Biochemist: The target is the IMS import disulfide relay-system CHCH-CHCH-like Cx9C domain-containing protein from Chaetoceros.

Target sequence: MPAVLNSNELYSLGSGVNVCCNDAIKAYNEGKRDKLHPKDNKTNIDKLESCVAAVSSGAESHCTEQYGALKSCLTDNKNSWVNCMDIRRNLDLCLVKNKLGELSS

Starting minibinder: SEEMLAMMDLAAQAIKDLKKKGISNEKLEELYGILMLMVERYMNGESEEAKQESRERLEGFLKKHPEIAKELEKNPAFIELMKKLN

Predicted complex (target, then binder):
């Protein structure tokens, strides 16, 4: 099943991905700037794509209401993030809690 | 991840403070987008050129809206956010 996201879904998950996948994003961007061996930076791309897919899957299965609410808010208010700030934060917190549950034992 | 959440919270607080001052949602929407772009580019380890482009967007916005620039200059959330983005 492809994990292709349209632009609205990417914007909806953007802050959650930045929070949950920050290490992968930084590694990718730093690899580009440091001119890492292409094979090594390709590995960073693959890891980032896997993290994005995990966040997307987690949003759909564990944060369904928060994700749906944000997608609806952004659709209804094109480029109107101000009206969606609290909903965005709720989604981000839900995504972090699902990631942090793996770290708390 | 906690730092990124904290920076996003600072941006949101600055916007809420300006809304209390009567700044229109249209202007707040533009400013919020710029601030979130700055946070994203800074925290994602993007190039200095990319970070500078987002900083120039903010500078342009503030020049266009000096009343907002004046309020942000004394806004604690904005001051803290700019400190973290430096």
């Amino acid at each position: 099943m492809p994990a292709v996201l349209n632009s609205n879904e990417l914007y909806s998950l953007g802050s959650g991905v930045n929070v949950c996948c920050n290490d992968a994003i930084k590694a990718y961007n730093e690899g580009k700037r440091d001119k890492l061996h292409p094979k090594d930076n390709k590995t960073n791309i693959d890891k980032l794509e896997s993290c994005v897919a995990a966040v997307s899957s987690g949003a759909e299965s564990h944060c369904t209401e928060q994700y749906g609410a944000l997608k609806s808010c952004l659709t209804d208010n094109k480029n109107s993030w101000v009206n969606c700030m609290d909903i965005r934060r709720n989604l981000d917190l839900c995504l972090v809690k699902n990631k942090l549950g793996e770290l708390s034992s | 991840s906690e730092e990124m959440l904290a920076m996003m919270d600072l941006a949101a607080q600055a916007i809420k403070d300006l809304k209390k001052k009567g700044i229109s949602n249209e202007k707040l929407e533009e400013l919020y987008g710029i601030l979130m772009l700055m946070v994203e580019r800074y925290m994602n380890g993007e190039s200095e050129e990319a970070k500078q482009e987002s900083r120039e967007r903010l500078e342009g916005f503030l020049k266009k809206h000096p009343e907002i620039a004046k309020e942000l200059e004394k806004n604690p959330a904005f001051i803290e956010l700019m400190k973290k983005l430096n």

Structural biologist: Every structure and binding effect discussed here is a computational prediction, not a measurement.

Biochemist: The first candidate carries Y32→V. What happens?

Structural biologist: Y32, in the binder's second helix, packs against target W81 and M85. With valine, the design ranks far worse than the start, our reference, and has no reliable binding pose. Valine is probably too short to replace the ring.

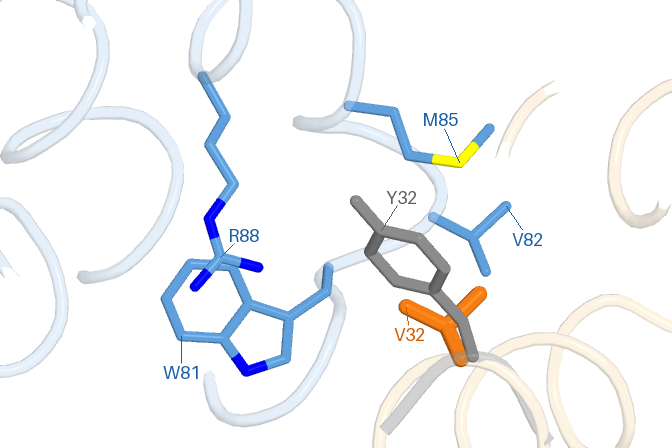
Y32→V near target W81 and M85, with the old side chain gray, the new one orange and target residues blue. Here and below, any dashes link polar atoms that lie close in one sampled model; the text goes by what most predictions agree on, which may be fewer bonds.

Biochemist: What about L28→F/E29→L, in the same helix?

Structural biologist: Both original residues touch target V82, and E29 also hydrogen-bonds to S80 in that loop. Predicted binding is much weaker, with no convincing placement. Leucine cannot make the hydrogen bond and phenylalanine may crowd V82, but their effects cannot be separated.

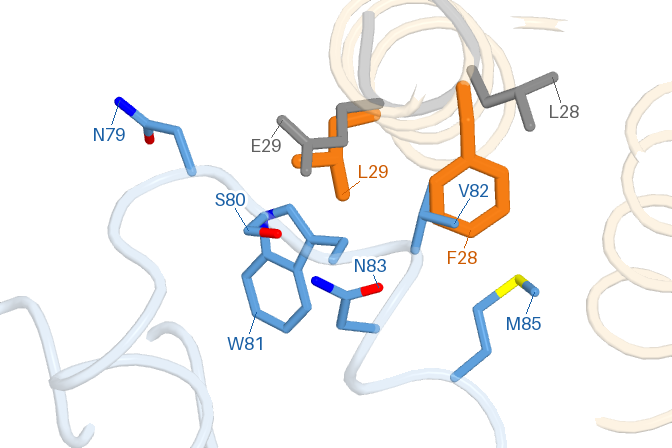
L28→F/E29→L beside target S80, W81 and V82.

Biochemist: And N44→D?

Structural biologist: Binder N44, at the end of the second helix, hydrogen-bonds to target N18, rests against I25 and bonds through its backbone to N29. Aspartate is predicted to be very damaging, leaving the pose uncertain. It has the same shape, so losing the amide donor or adding a charge may be the problem.

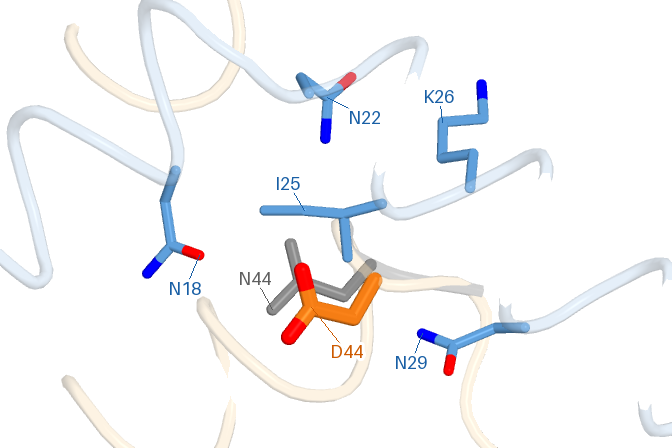
N44→D with target N18, I25 and N29.

Biochemist: How does N44→Y compare?

Structural biologist: It replaces the same amide beside target N18 and I25, and ranks far below the reference. No dependable pose emerges; the ring may be too bulky here.

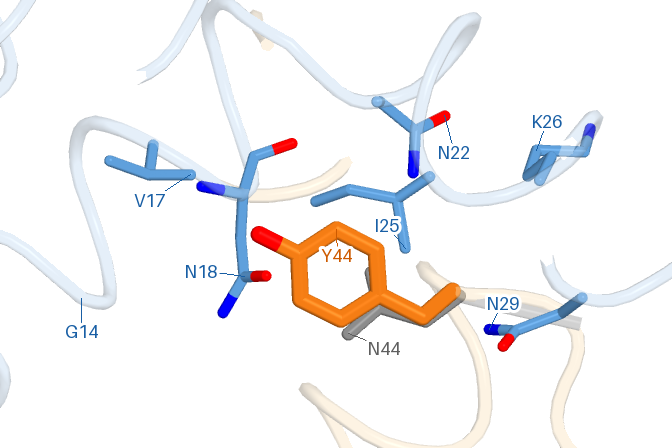
N44→Y among target N18, N22 and I25.

Biochemist: What does Y32→F do?

Structural biologist: It removes only the hydroxyl from the ring lying against target W81 and M85. That is predicted to destabilize the complex greatly, with no clear docking position. The starting contacts don't explain this, though it suggests the hydroxyl matters.

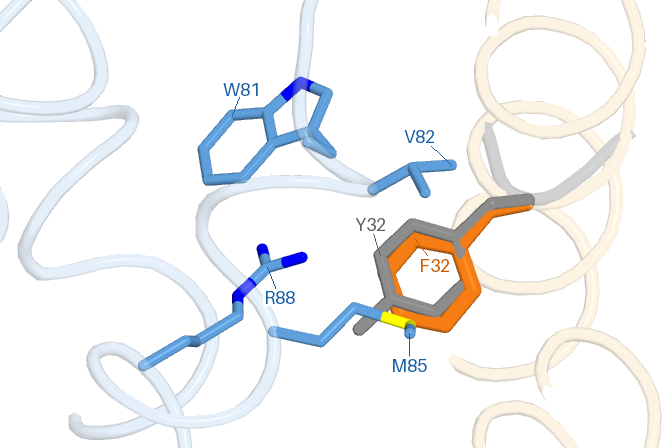
Y32→F near target W81, M85 and R88.

Biochemist: And L28→M/Y32→I together?

Structural biologist: Binder L28 touches target V82, while Y32 covers W81 and M85. The candidate ranks much worse and cannot be placed confidently. Losing tyrosine could suffice, given the other substitutions there, so methionine's effect is unknown.

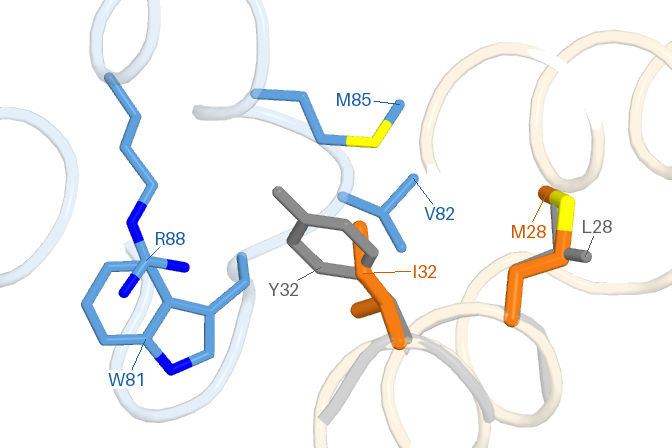
L28→M/Y32→I beside target W81, V82 and M85.

Biochemist: How does N44→R fare?

Structural biologist: The asparagine that bonds to target N18 gives way to a long, positive side chain. Predicted binding is far weaker and the pose is unresolved. Arginine can donate hydrogen bonds, but perhaps not with the geometry needed.

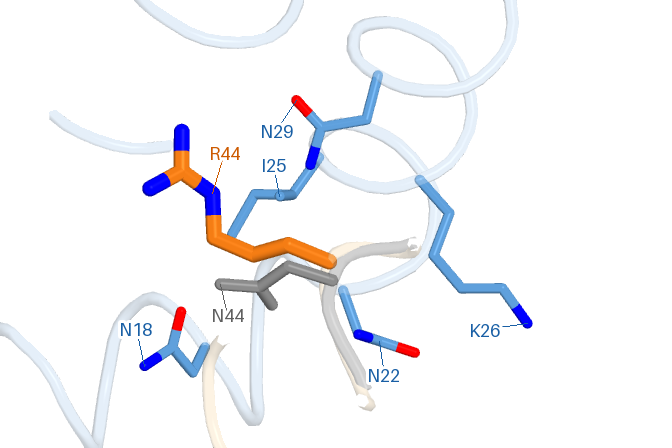
N44→R with target N18, N22 and K26.

Biochemist: What about L5→Y, in the binder's first helix?

Structural biologist: L5 sits against target V19. Tyrosine is predicted to be highly damaging, and no trustworthy arrangement appears. A larger ring with a polar tip may fit this aliphatic contact poorly.

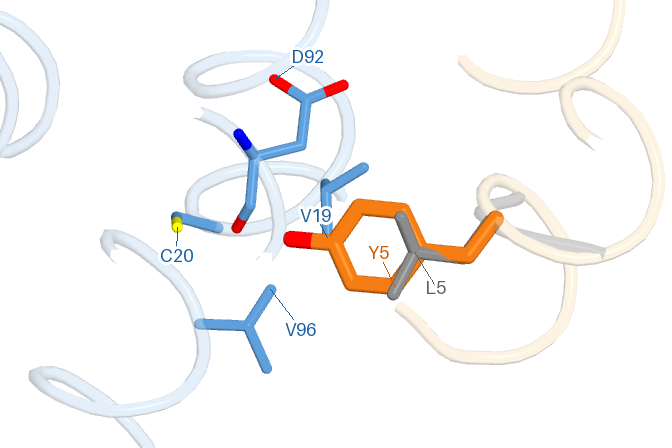
L5→Y near target V19, D92 and V96.

Biochemist: Next is E40→I/M43→T.

Structural biologist: In the second helix, E40 packs against target N18, and M43's backbone hydrogen-bonds to N22. The pair ranks far worse, without a credible pose. Both new residues are beta-branched and might strain the helix, though neither is tested alone.

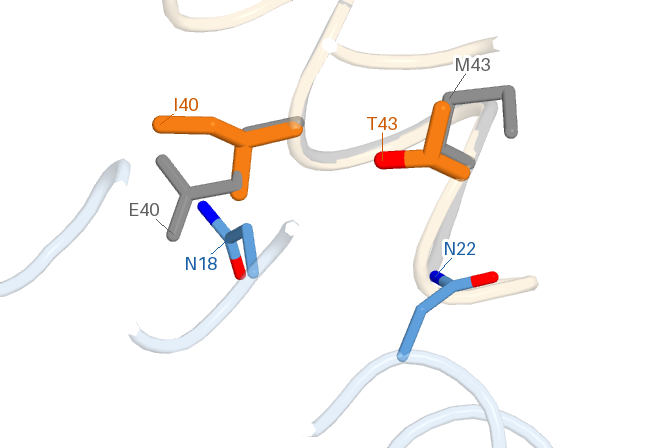
E40→I/M43→T beside target N18 and N22.

Biochemist: And N44→S?

Structural biologist: This shortens the side chain that meets target N18 and I25. The complex is predicted to be much less stable, and its geometry is uncertain. Serine may not reach those partners. With aspartate, tyrosine and arginine also disfavored, the position seems to need both asparagine's size and its neutral amide.

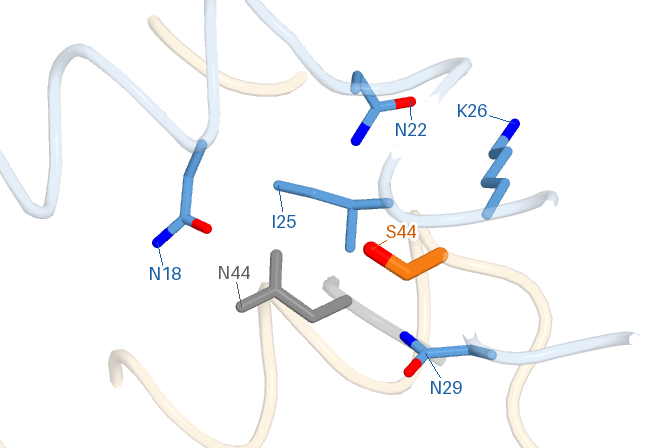
N44→S with target N18, I25 and N29.

Biochemist: What happens with A12→M/E40→F?

Structural biologist: A12, in the first helix, only grazes target M85, and E40 lies against N18. The pair is predicted to be tolerated, ranking about level with the reference, which stays unchanged. M12 packs against target M85 and R89, and F40 against S15 and N18. There seems to be room for larger side chains, but the added contact brings no net gain.

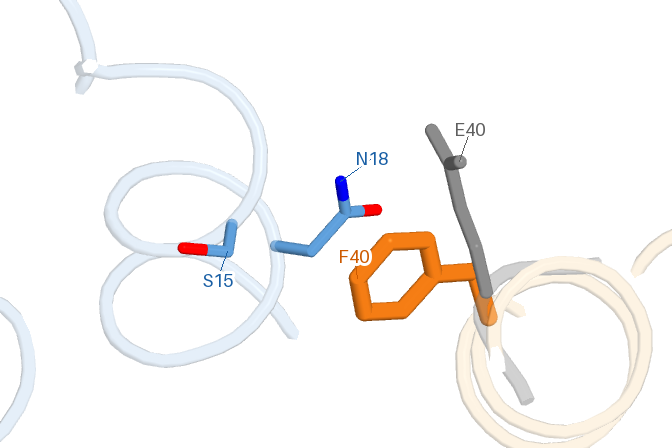
E40→F beside target S15 and N18.

Biochemist: How about E29→F?

Structural biologist: Binder E29 hydrogen-bonds to target S80 and touches V82. Phenylalanine ranks far worse and yields no reliable pose. Like leucine earlier, it has no polar group, which suggests this loop needs a hydrogen-bonding partner.

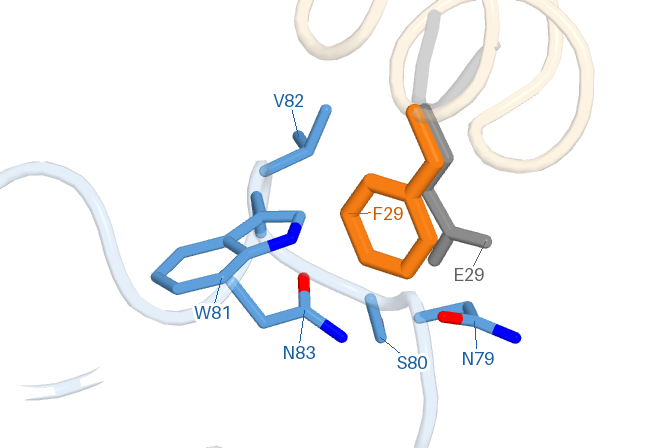
E29→F near target S80, W81 and V82.

Biochemist: And E29→D/G60→A?

Structural biologist: E29 has those contacts with target S80 and V82, while G60, in the binder's third helix, has no persistent target contact. Predicted binding is stronger, and this becomes the reference. D29 still packs against S80 and V82 and hydrogen-bonds to the backbone of W81; binder M8 also gains contact with target R88. The shorter carboxylate may suit the loop, and alanine, still without steady contact, may firm up its helix. Either could account for the gain.

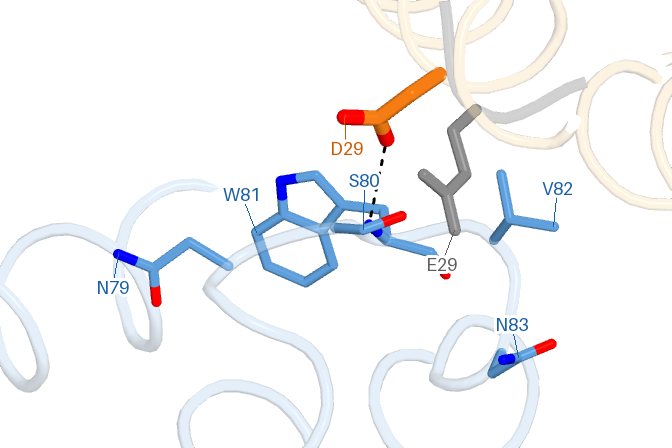
E29→D beside target S80, W81 and V82.

Biochemist: What does Y42→K do on that background?

Structural biologist: Y42, in the second helix, makes no lasting contact with the target. Lysine is predicted to be advantageous and is carried into the new reference. It makes no lasting contact either, so the interface doesn't explain the result; an effect on the binder's own fold or surface charge is possible.

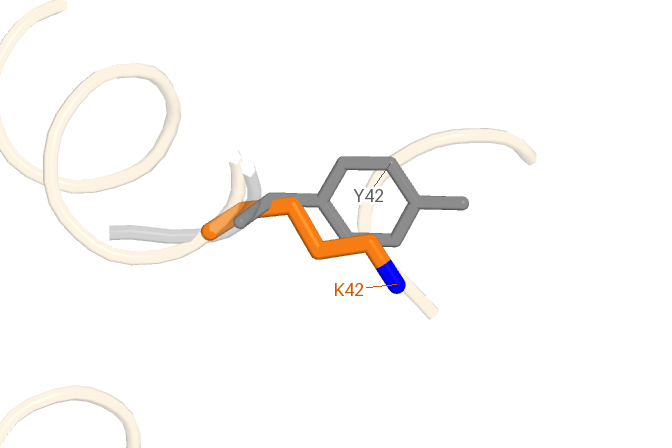
Y42→K, with no target residue close enough to be drawn.

Biochemist: What about D29→G/S47→V?

Structural biologist: D29 engages target S80, W81 and V82, while S47, in a binder loop, just brushes R33. This ranks far below the reference, with no well-defined pose. Glycine removes the carboxylate and may loosen the helix, though valine could contribute too.

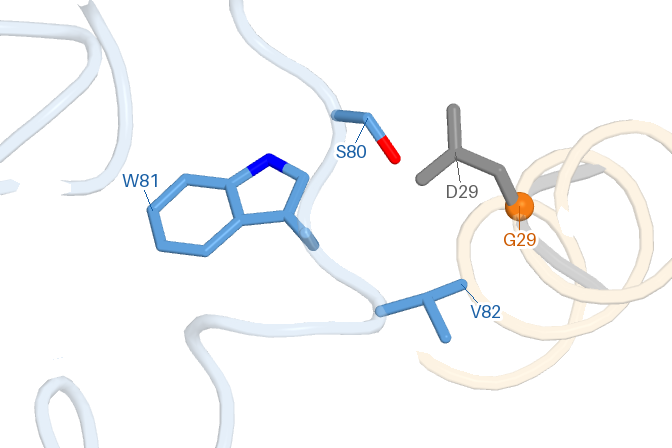
D29→G near target S80, W81 and V82.

Biochemist: And L28→V?

Structural biologist: Binder L28 packs against target V82. Predicted binding is weaker with valine, so leucine stays. V28 still touches V82, but being shorter and less suited to a helix, it may fit less snugly.

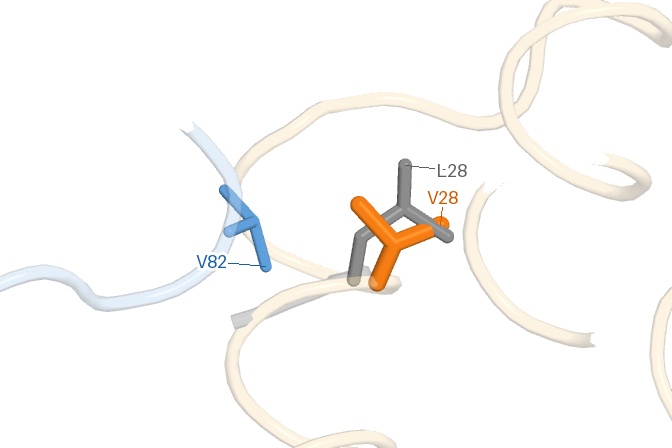
L28→V beside target V82.

Biochemist: Which design ranks best overall?

Structural biologist: The one carrying E29→D/Y42→K/G60→A. It ranks far better than the start, and its interface is predicted with confidence.

Its sequence: SEEMLAMMDLAAQAIKDLKKKGISNEKLDELYGILMLMVERKMNGESEEAKQESRERLEAFLKKHPEIAKELEKNPAFIELMKKLN

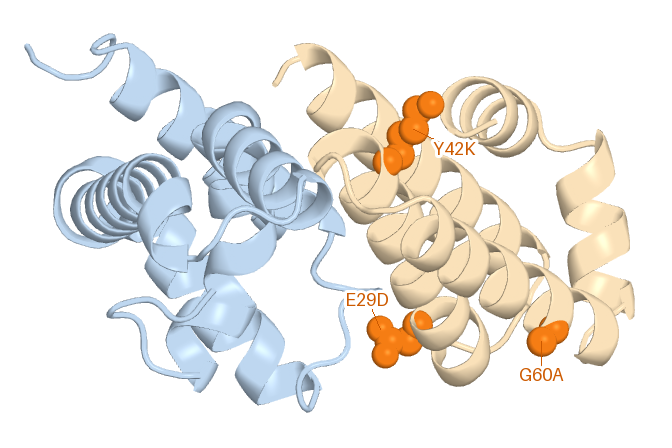
The final complex, with the target pale blue, the binder pale orange and side chains that differ from the start as orange spheres.

Biochemist: So what does this target want from a binder?

Structural biologist: The predictions favor covering two patches. Around target S80 to M85, they prefer leucine at binder position 28, a carboxylate at 29 (aspartate in the best design) and tyrosine at 32. In the final model, Y32 also hydrogen-bonds to target R88, which may explain why phenylalanine cannot stand in. Nearby, binder D9 and K16 form salt bridges with target R89 and D86, though neither is varied.

Along the target helix from N18 to N29, they favor leucine at binder position 5, against V19, and asparagine at 44, which in the final model hydrogen-bonds to N18 and N22. Binder positions 12 and 40 accept larger residues together without predicted benefit, and positions away from the interface, such as 42, can matter.

The predictions argue against replacing Y32 or N44, even conservatively, and against a nonpolar residue at 29, tyrosine at 5 or valine at 28.